# Nanobody swaps against an ImmA/IrrE family metallo-endopeptidase

The target was an ImmA/IrrE family metallo-endopeptidase from unclassified Candidatus Eisenbacteria.

Target sequence: MDHARREPTGRGGRRSGTRRQATRLEQLAMDLGPLKPRWRFSRLVLRSPHAPRIRERLEYVRGFFPEIDGLTIAVGLAKKRGVLGWGSLDPEAPGVWVRPRRIDSFTVAHEFTHLLQARRLVPGGERACDLWALARSPLLVDRPPCYLRLPAELSRLDRLDARQATLLHAAARAAIAARHRGERRYLLRFERELAGAWERSLESRGARVSSPRRAVAGGRRDRWSA

Starting nanobody, numbered sequentially along the chain: QVQLQESGGGLVQPGGSLRLSCAASGFTFSDSPLYWVRQAPGEGREWVSVISHDGNSKYYADSVKGRFTIARDNVKNTLYLLMDSLKSDDTAVYYCAARVLNVARRRHSDHWGQGTQVTVSS

All structures and binding effects here are model predictions, and experiments might show something different.

## Arg106Tyr

In the binder's CDR3, Arg106 formed a salt bridge with target Glu56 and rested against Tyr60, close to the target's like-charged Arg57. With tyrosine in its place, computed binding went down sharply, and the mutant could not be placed reliably on the target. Any relief from charge repulsion was probably outweighed by the loss of a flexible, positive side chain able to reach Glu56. The starting design remained the parent sequence.

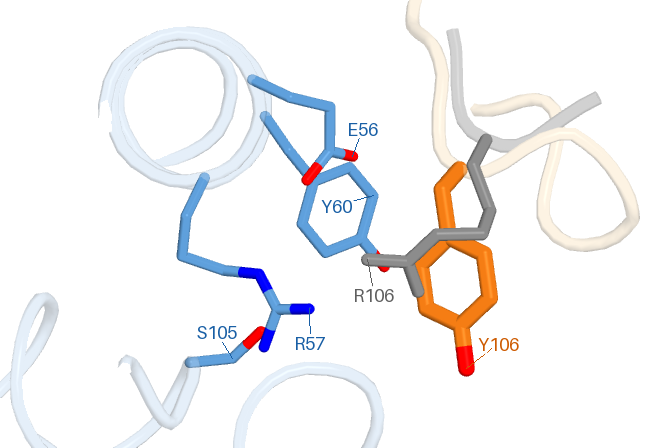
Arg106Tyr, with the old side chain in gray, the new one in orange, and target Glu56, Arg57 and Tyr60 in blue. Dashes in these pictures mark polar contacts in a single prediction; the discussion ignores those that don't recur across predictions.

## Pro33Leu + His53Glu + His108Phe

This mutant altered all three binding loops. Pro33 of CDR1 lay against target Pro66, and His53 of CDR2 grazed target Arg136 and Arg173. His108 of CDR3 covered target Tyr60, Gly63 and Phe64 and hydrogen-bonded to the Tyr60 backbone.

The combination was a far poorer predicted binder and was dropped. No dependable model of the complex emerged, so the contacts could not show which swap was responsible.

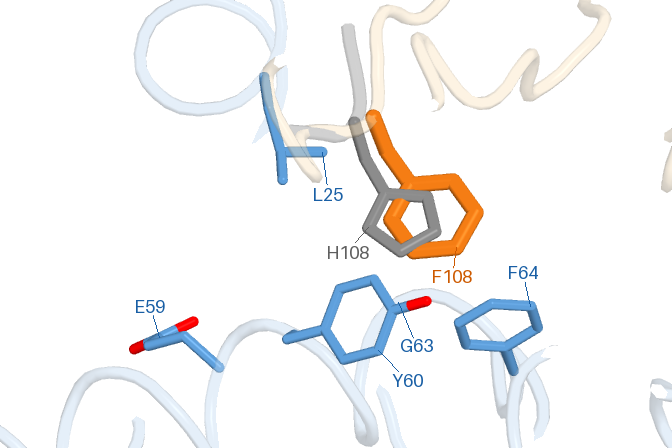
His108Phe beside target Tyr60, Gly63 and Phe64.

## Arg99Phe + Ser109Ile

Arg99 of CDR3 lay over target Gly63 and formed a salt bridge with target Asp69, despite the nearby positive charge of target Arg62. Ser109, in the same binder loop, had no lasting contact. Together the swaps were predicted to be very harmful, leaving no well-defined complex, and neither was kept. A phenyl ring cannot pair with a carboxylate, which makes the lost salt bridge a plausible cause, although Ile109 may have contributed.

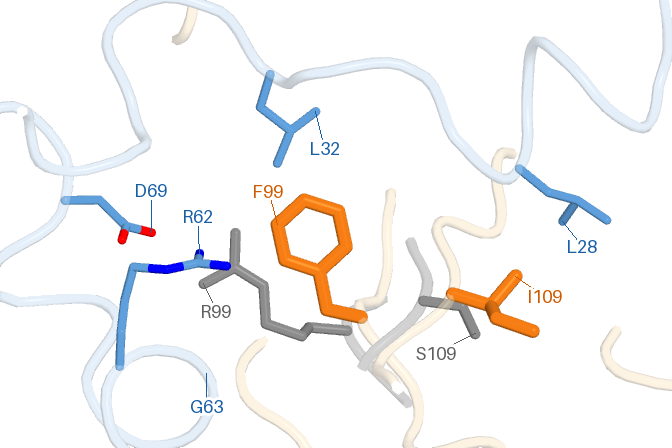
Arg99Phe + Ser109Ile near target Arg62, Gly63 and Asp69.

## Arg99His + Leu101Tyr

Here the binder's partner for target Asp69 became histidine, while Leu101, a CDR3 residue touching target Phe64, became tyrosine. Computed binding fell steeply, the binding geometry became uncertain, and the parent sequence stood. Histidine is shorter than arginine and mostly uncharged at neutral pH, so it probably could not maintain the salt bridge. The bulkier residue at position 101 may have added to the cost.

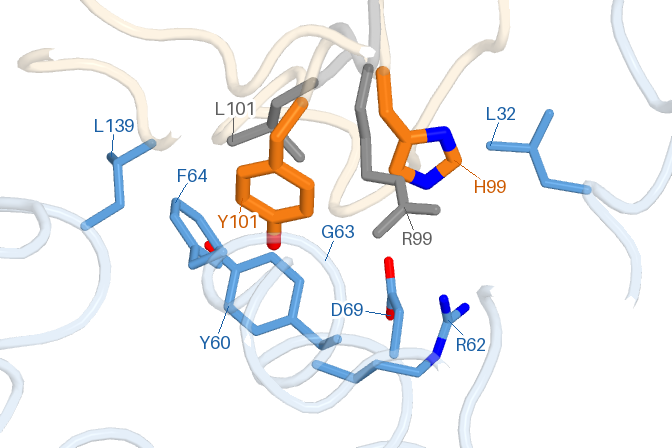
Arg99His + Leu101Tyr with target Gly63, Phe64 and Asp69.

## Ser30Glu + His53Asn

Ser30 of CDR1 made no persistent contact, and His53 of CDR2 only brushed target Arg136 and Arg173. This mutant was a better predicted binder and became the parent sequence.

The nanobody shifted on the target, and its Arg99 gained a hydrogen bond to the backbone of target Leu35. Glu30 found no steady partner and Asn53 merely skimmed target Arg136, so the new side chains' own contacts explained little. A smaller residue near the target's arginines, or the added negative charge, may have favored the new position.

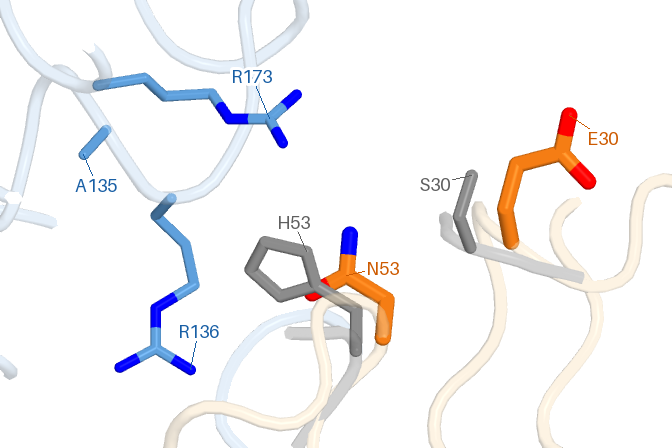
Ser30Glu + His53Asn, shown with target Ala135, Arg136 and Arg173.

## Tyr35Val + Arg99Pro + His108Phe

Tyr35 of CDR1 touched target Leu35 and Pro66 and hydrogen-bonded to target Asp69. Binder Arg99 engaged that same aspartate, along with target Gly63 and the Leu35 backbone, while binder His108 sat on the target helix bearing Tyr60 and Phe64.

Replacing all three was predicted to be severely harmful, and the mutant, which had no credible bound arrangement, was set aside. Both polar partners of Asp69 had been removed at once, and proline may also have distorted CDR3, but the individual effects could not be separated.

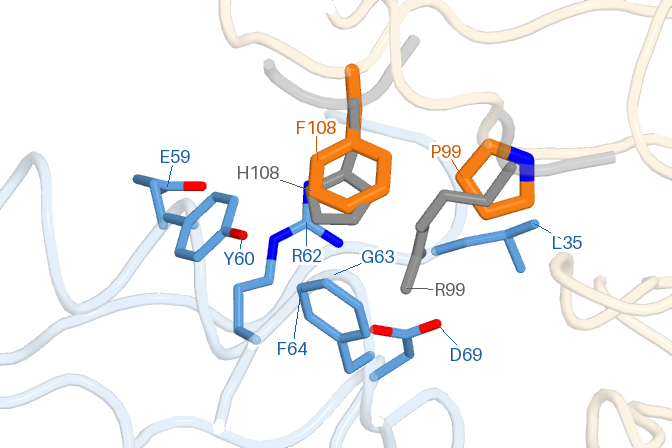
Arg99Pro + His108Phe among target Leu35, Tyr60, Phe64 and Asp69.

## Arg99Gly + Leu101Ile

In CDR3, glycine replaced the arginine that paired with target Asp69, and isoleucine replaced Leu101, which now leaned on target Tyr60. The result was a much poorer predicted binder with no settled placement, and it was discarded. Isoleucine preserves leucine's size and hydrophobicity, whereas glycine removes the side chain and loosens the backbone. Losing Arg99 was thus the likelier cause, though it was not tested alone.

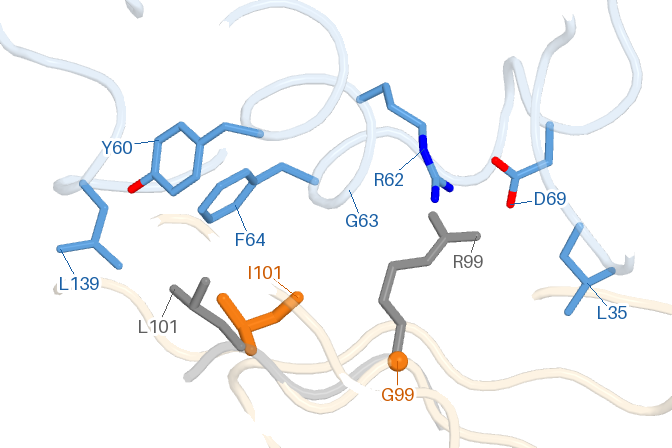
Arg99Gly + Leu101Ile near target Tyr60, Gly63 and Asp69.

## Tyr35Ser + Asn56Asp + Asp110Glu

Of these binder residues, Tyr35 was the most engaged, contacting target Leu35, Pro66 and Asp69. Asn56 of CDR2 lightly touched target His180, as Asp110 of CDR3 did target Pro34. Computed binding went down, and the parent sequence was retained.

Ser35 and Glu110 made no stable contacts, Asp56 still only grazed His180, and binder Arg99 lost its hydrogen bond to the target's Leu35 backbone. Serine keeps a hydroxyl but lacks tyrosine's reach and aromatic surface, which could account for the decline.

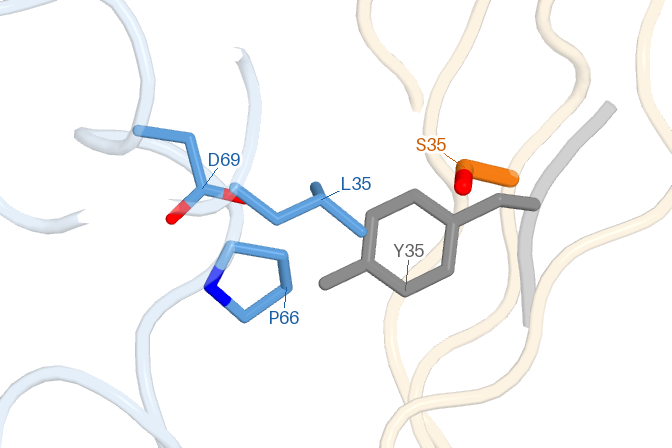
Tyr35Ser with target Leu35, Pro66 and Asp69.

## Asp54Phe

Asp54 of CDR2 had no consistent contact with the target. Swapping it for phenylalanine was predicted to be very harmful, and the change was not kept. The mutant lacked a reliable bound structure, and no lost contact explained the result. An acidic residue may simply suit the neighborhood of target Arg136 and Arg173 better than a large nonpolar ring does.

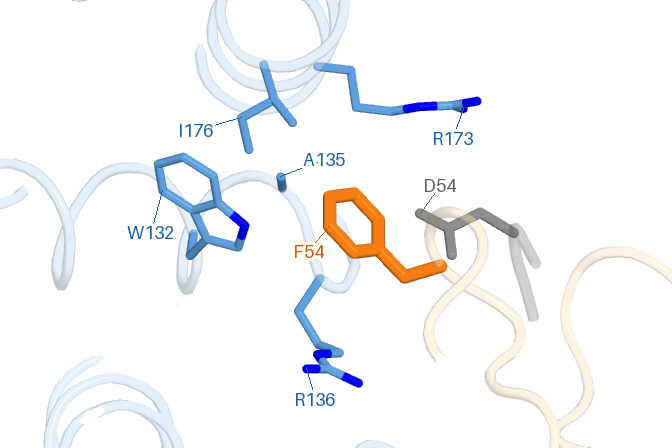
Asp54Phe near target Trp132, Arg136 and Arg173.

## His108Tyr

The ring of His108 in CDR3 lay across target Tyr60, Gly63 and Phe64, with a hydrogen bond to the Tyr60 backbone. Tyrosine at this position made a far poorer predicted binder, so the parent sequence was unchanged. With no trustworthy complex to inspect, the reason remained tentative: tyrosine is longer than histidine, and its hydroxyl tip may have found neither room nor a partner against the helix.

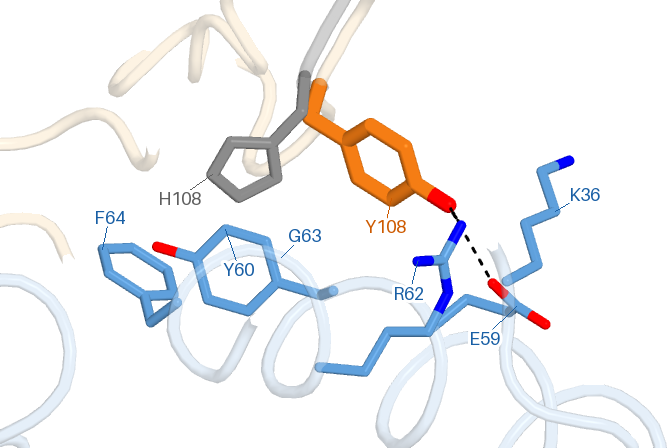
His108Tyr beside target Tyr60, Arg62, Gly63 and Phe64.

## His108Phe

The same CDR3 histidine, with its helix contacts and backbone hydrogen bond, was next replaced by phenylalanine alone. Computed binding went up, and the swap was carried forward.

Phe108 still covered target Tyr60, Gly63 and Phe64, although the hydrogen bond was gone and binder Tyr35 lost contact with target Pro66. A glycine flanked by aromatic residues offers a shallow, nonpolar surface that probably suited a plain phenyl ring. Tyrosine differs only by its hydroxyl, which pointed to that group as the previous mutant's problem. The two earlier combinations containing His108Phe had likely suffered from their other swaps.

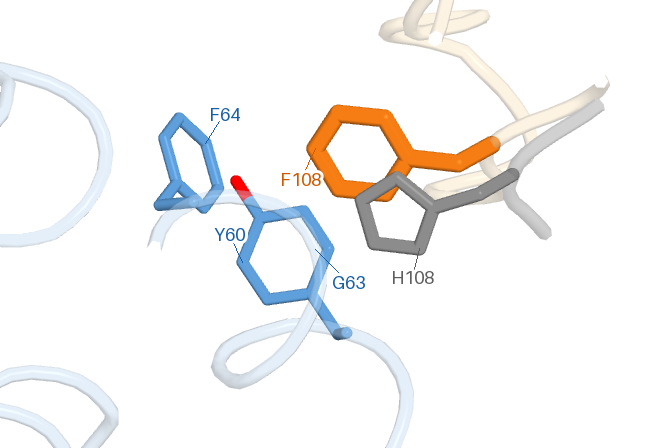
His108Phe against target Tyr60, Gly63 and Phe64.

## Ser57Leu + Val103Pro

Ser57 of CDR2 touched target Glu67 and hydrogen-bonded to it, whereas Val103 of CDR3 had no regular partner. The pair was predicted to be harmful and was not adopted.

The binder moved, bringing Leu57 onto target Ala135 and Ile176, while Pro103 stayed unengaged. Hydrogen bonds were lost from binder Tyr35 to target Asp69 and from binder Arg99 to the backbone of target Gly63. In this setting, the new hydrophobic contact apparently did not repay the polar losses, including the bond to Glu67.

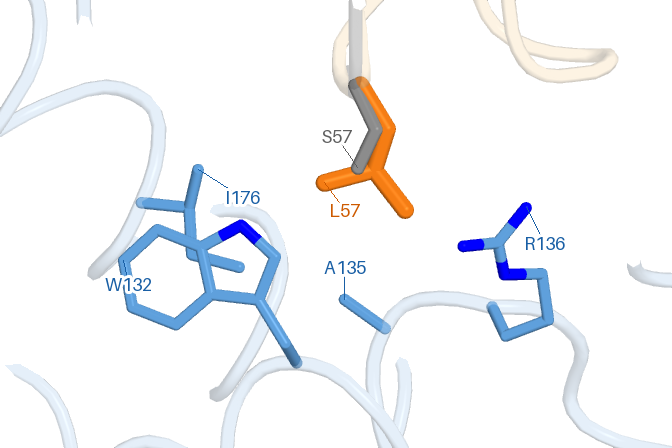
Ser57Leu with target Trp132, Ala135, Arg136 and Ile176.

## Asp54Phe in the Phe108 background

In the current parent sequence, Asp54 of CDR2 made glancing contact with target Ala135 and Arg136. Phenylalanine here gave a poorer predicted binder, and the aspartate stayed. The ring settled against target His169 and Arg173 as the nanobody changed position. Having lost in two backgrounds, the swap suggested that negative charge beside this basic patch was worth more than extra packing.

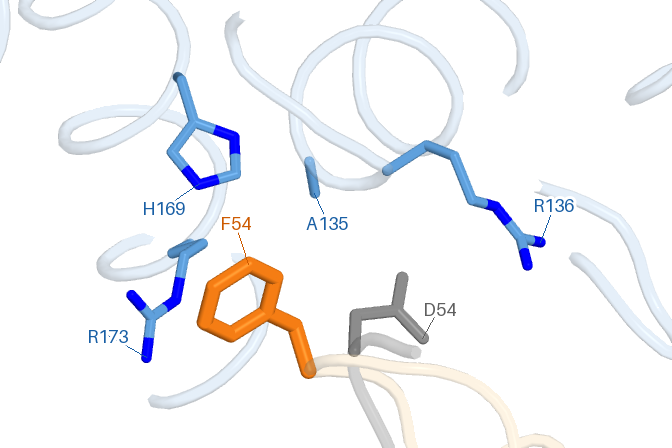
Asp54Phe among target Ala135, Arg136, His169 and Arg173.

## Arg99Tyr + Leu101Glu + Arg106Glu

All three swaps fell in CDR3. Arg99 bonded to target Asp69 and the Gly63 backbone, and Leu101 and Arg106 both rested on target Tyr60. Arg106 also hydrogen-bonded to target Ser105 and lay near target Arg57.

Computed binding dropped a long way, no convincing complex remained, and the mutant was rejected. Removing the salt bridge while placing carboxylates against an aromatic surface probably outweighed any attraction to Arg57.

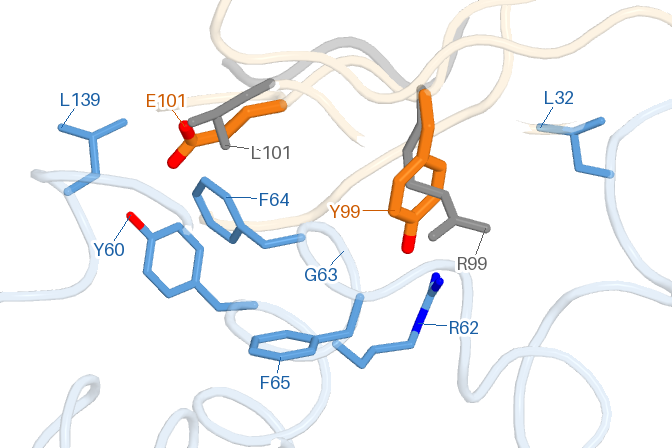
Arg99Tyr + Leu101Glu near target Tyr60, Gly63 and Phe64.

## Ser57Leu

This single CDR2 swap replaced the serine that hydrogen-bonded to target Glu67. The mutant was a poorer predicted binder and went no further.

In the shifted complex, Leu57 scarcely reached target Trp132. Binder Tyr35 and Leu101 came away from target Leu35 and Tyr60, respectively, and binder Asn53 lost a hydrogen bond to the backbone of target Arg136. On its own, leucine seemed to give up the Glu67 contact without securing a replacement.

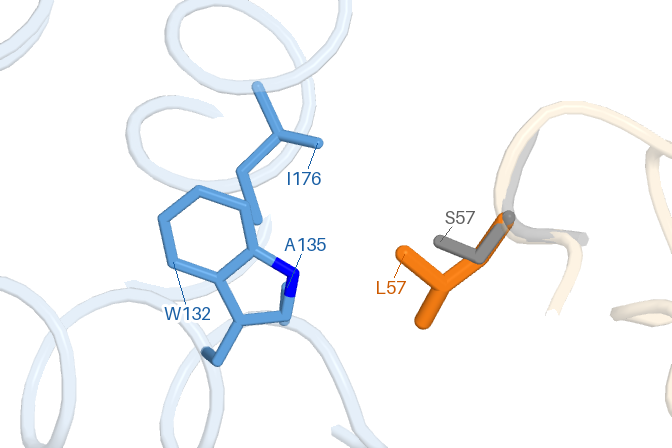
Ser57Leu beside target Trp132, Ala135 and Ile176.

## Ser52Val + Asn56Asp + Ser57Leu

Within CDR2, Ser52 lay against target Pro66, Asn56 brushed target Ile176 and His180, and Ser57 bonded to target Glu67. Changing them together was predicted to be helpful, and all three swaps entered the parent sequence.

The nanobody repositioned so that Val52 met target Arg136, Asp56 formed a salt bridge with target Arg173, and Leu57 nestled against target Ala135 and Ile176. Binder Trp47 and Val50 took up contact with target Glu67. Binder Tyr35 regained target Pro66 but released Leu35 and Asp69, and binder Leu101 left target Tyr60.

Leu57 had been unfavorable alone, so its value evidently depended on its neighbors. The salt bridge may have held CDR2 where leucine could pack well, though the roles of Val52 and Asp56 were not isolated.

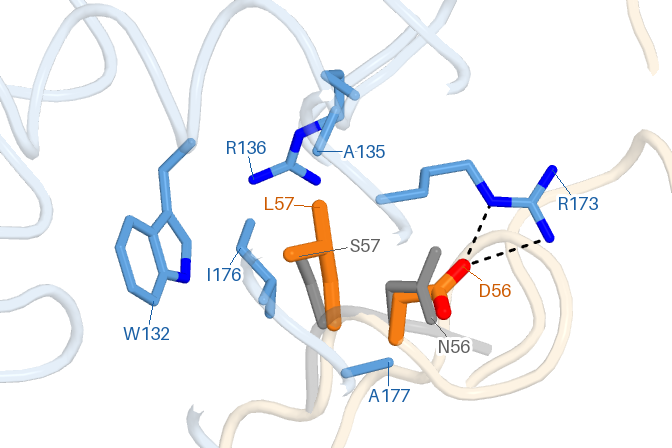
Asn56Asp + Ser57Leu with target Ala135, Arg136, Arg173 and Ile176.

## Asn53Ser + Asp56Lys + Leu57Ala

In CDR2, Asn53 now hydrogen-bonded to the backbone of target Ala135 and touched target Arg173. Binder Asp56 paired with that arginine, and binder Leu57 covered target Ala135 and Ile176. With these three replaced, computed binding went down heavily, and the parent sequence was kept.

The binder moved again: Ser53 had no steady partner, Lys56 lay against target His180, and Ala57 only grazed target Glu67. Binder Val52 traded target Arg136 for Pro66, while binder Trp47 and Val50 lost Glu67. Charge reversal beside Arg173 and two shorter side chains probably combined to dislodge the loop.

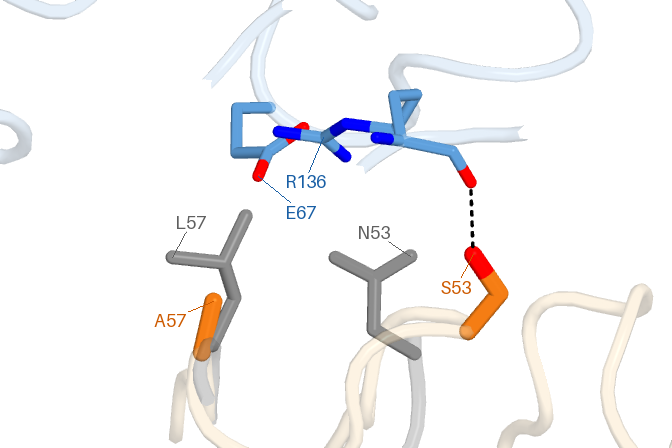
Asn53Ser + Leu57Ala with target Glu67 and Arg136.

## Ser30Glu + Ser52Val + His53Asn + Asn56Asp + Ser57Leu + His108Phe

The best design overall carried these six swaps. It was a far better predicted binder than the starting nanobody, and its interface was modelled with confidence.

Final sequence: QVQLQESGGGLVQPGGSLRLSCAASGFTFEDSPLYWVRQAPGEGREWVSVIVNDGDLKYYADSVKGRFTIARDNVKNTLYLLMDSLKSDDTAVYYCAARVLNVARRRFSDHWGQGTQVTVSS

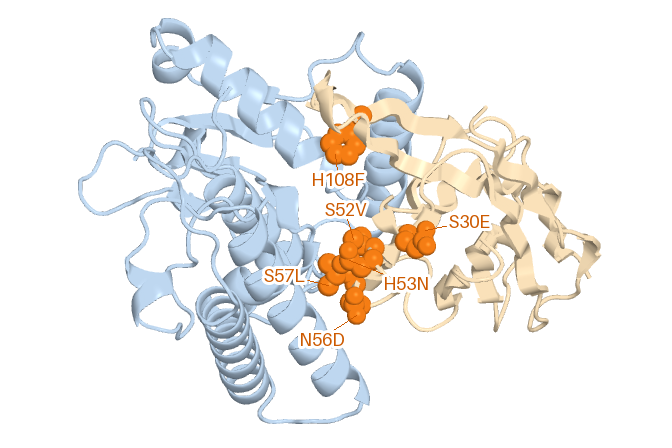
The whole final complex, with the target in pale blue, the binder in pale orange and the side chains that differ from the start as orange spheres.

## What the predictions favored

On the target helix bearing Tyr60, Gly63 and Phe64, the predictions favored phenylalanine at binder position 108, supported by a nonpolar Leu101 and a long, positive Arg106. In the adjoining target loop, Asp69 paired with binder Arg99. Every mutant lacking that arginine fared far worse, although each also carried other swaps. Target Pro66 and Glu67 were covered by the binder's nonpolar and aromatic Pro33, Tyr35, Trp47, Val50 and Tyr59.

Around target Ala135, Arg136, Arg173 and Ile176, the preferred CDR2 combined acidic residues at 54 and 56, both salt-bridged to Arg173 in the final model, with a hydrogen-bonding asparagine at 53 and aliphatic side chains at 52 and 57.

The predictions disfavored tyrosine at binder position 106 or 108, phenylalanine at 54, and leucine at 57 without its accompanying CDR2 swaps. Combinations that shortened Tyr35 or put a positive charge at 56 also lowered computed binding.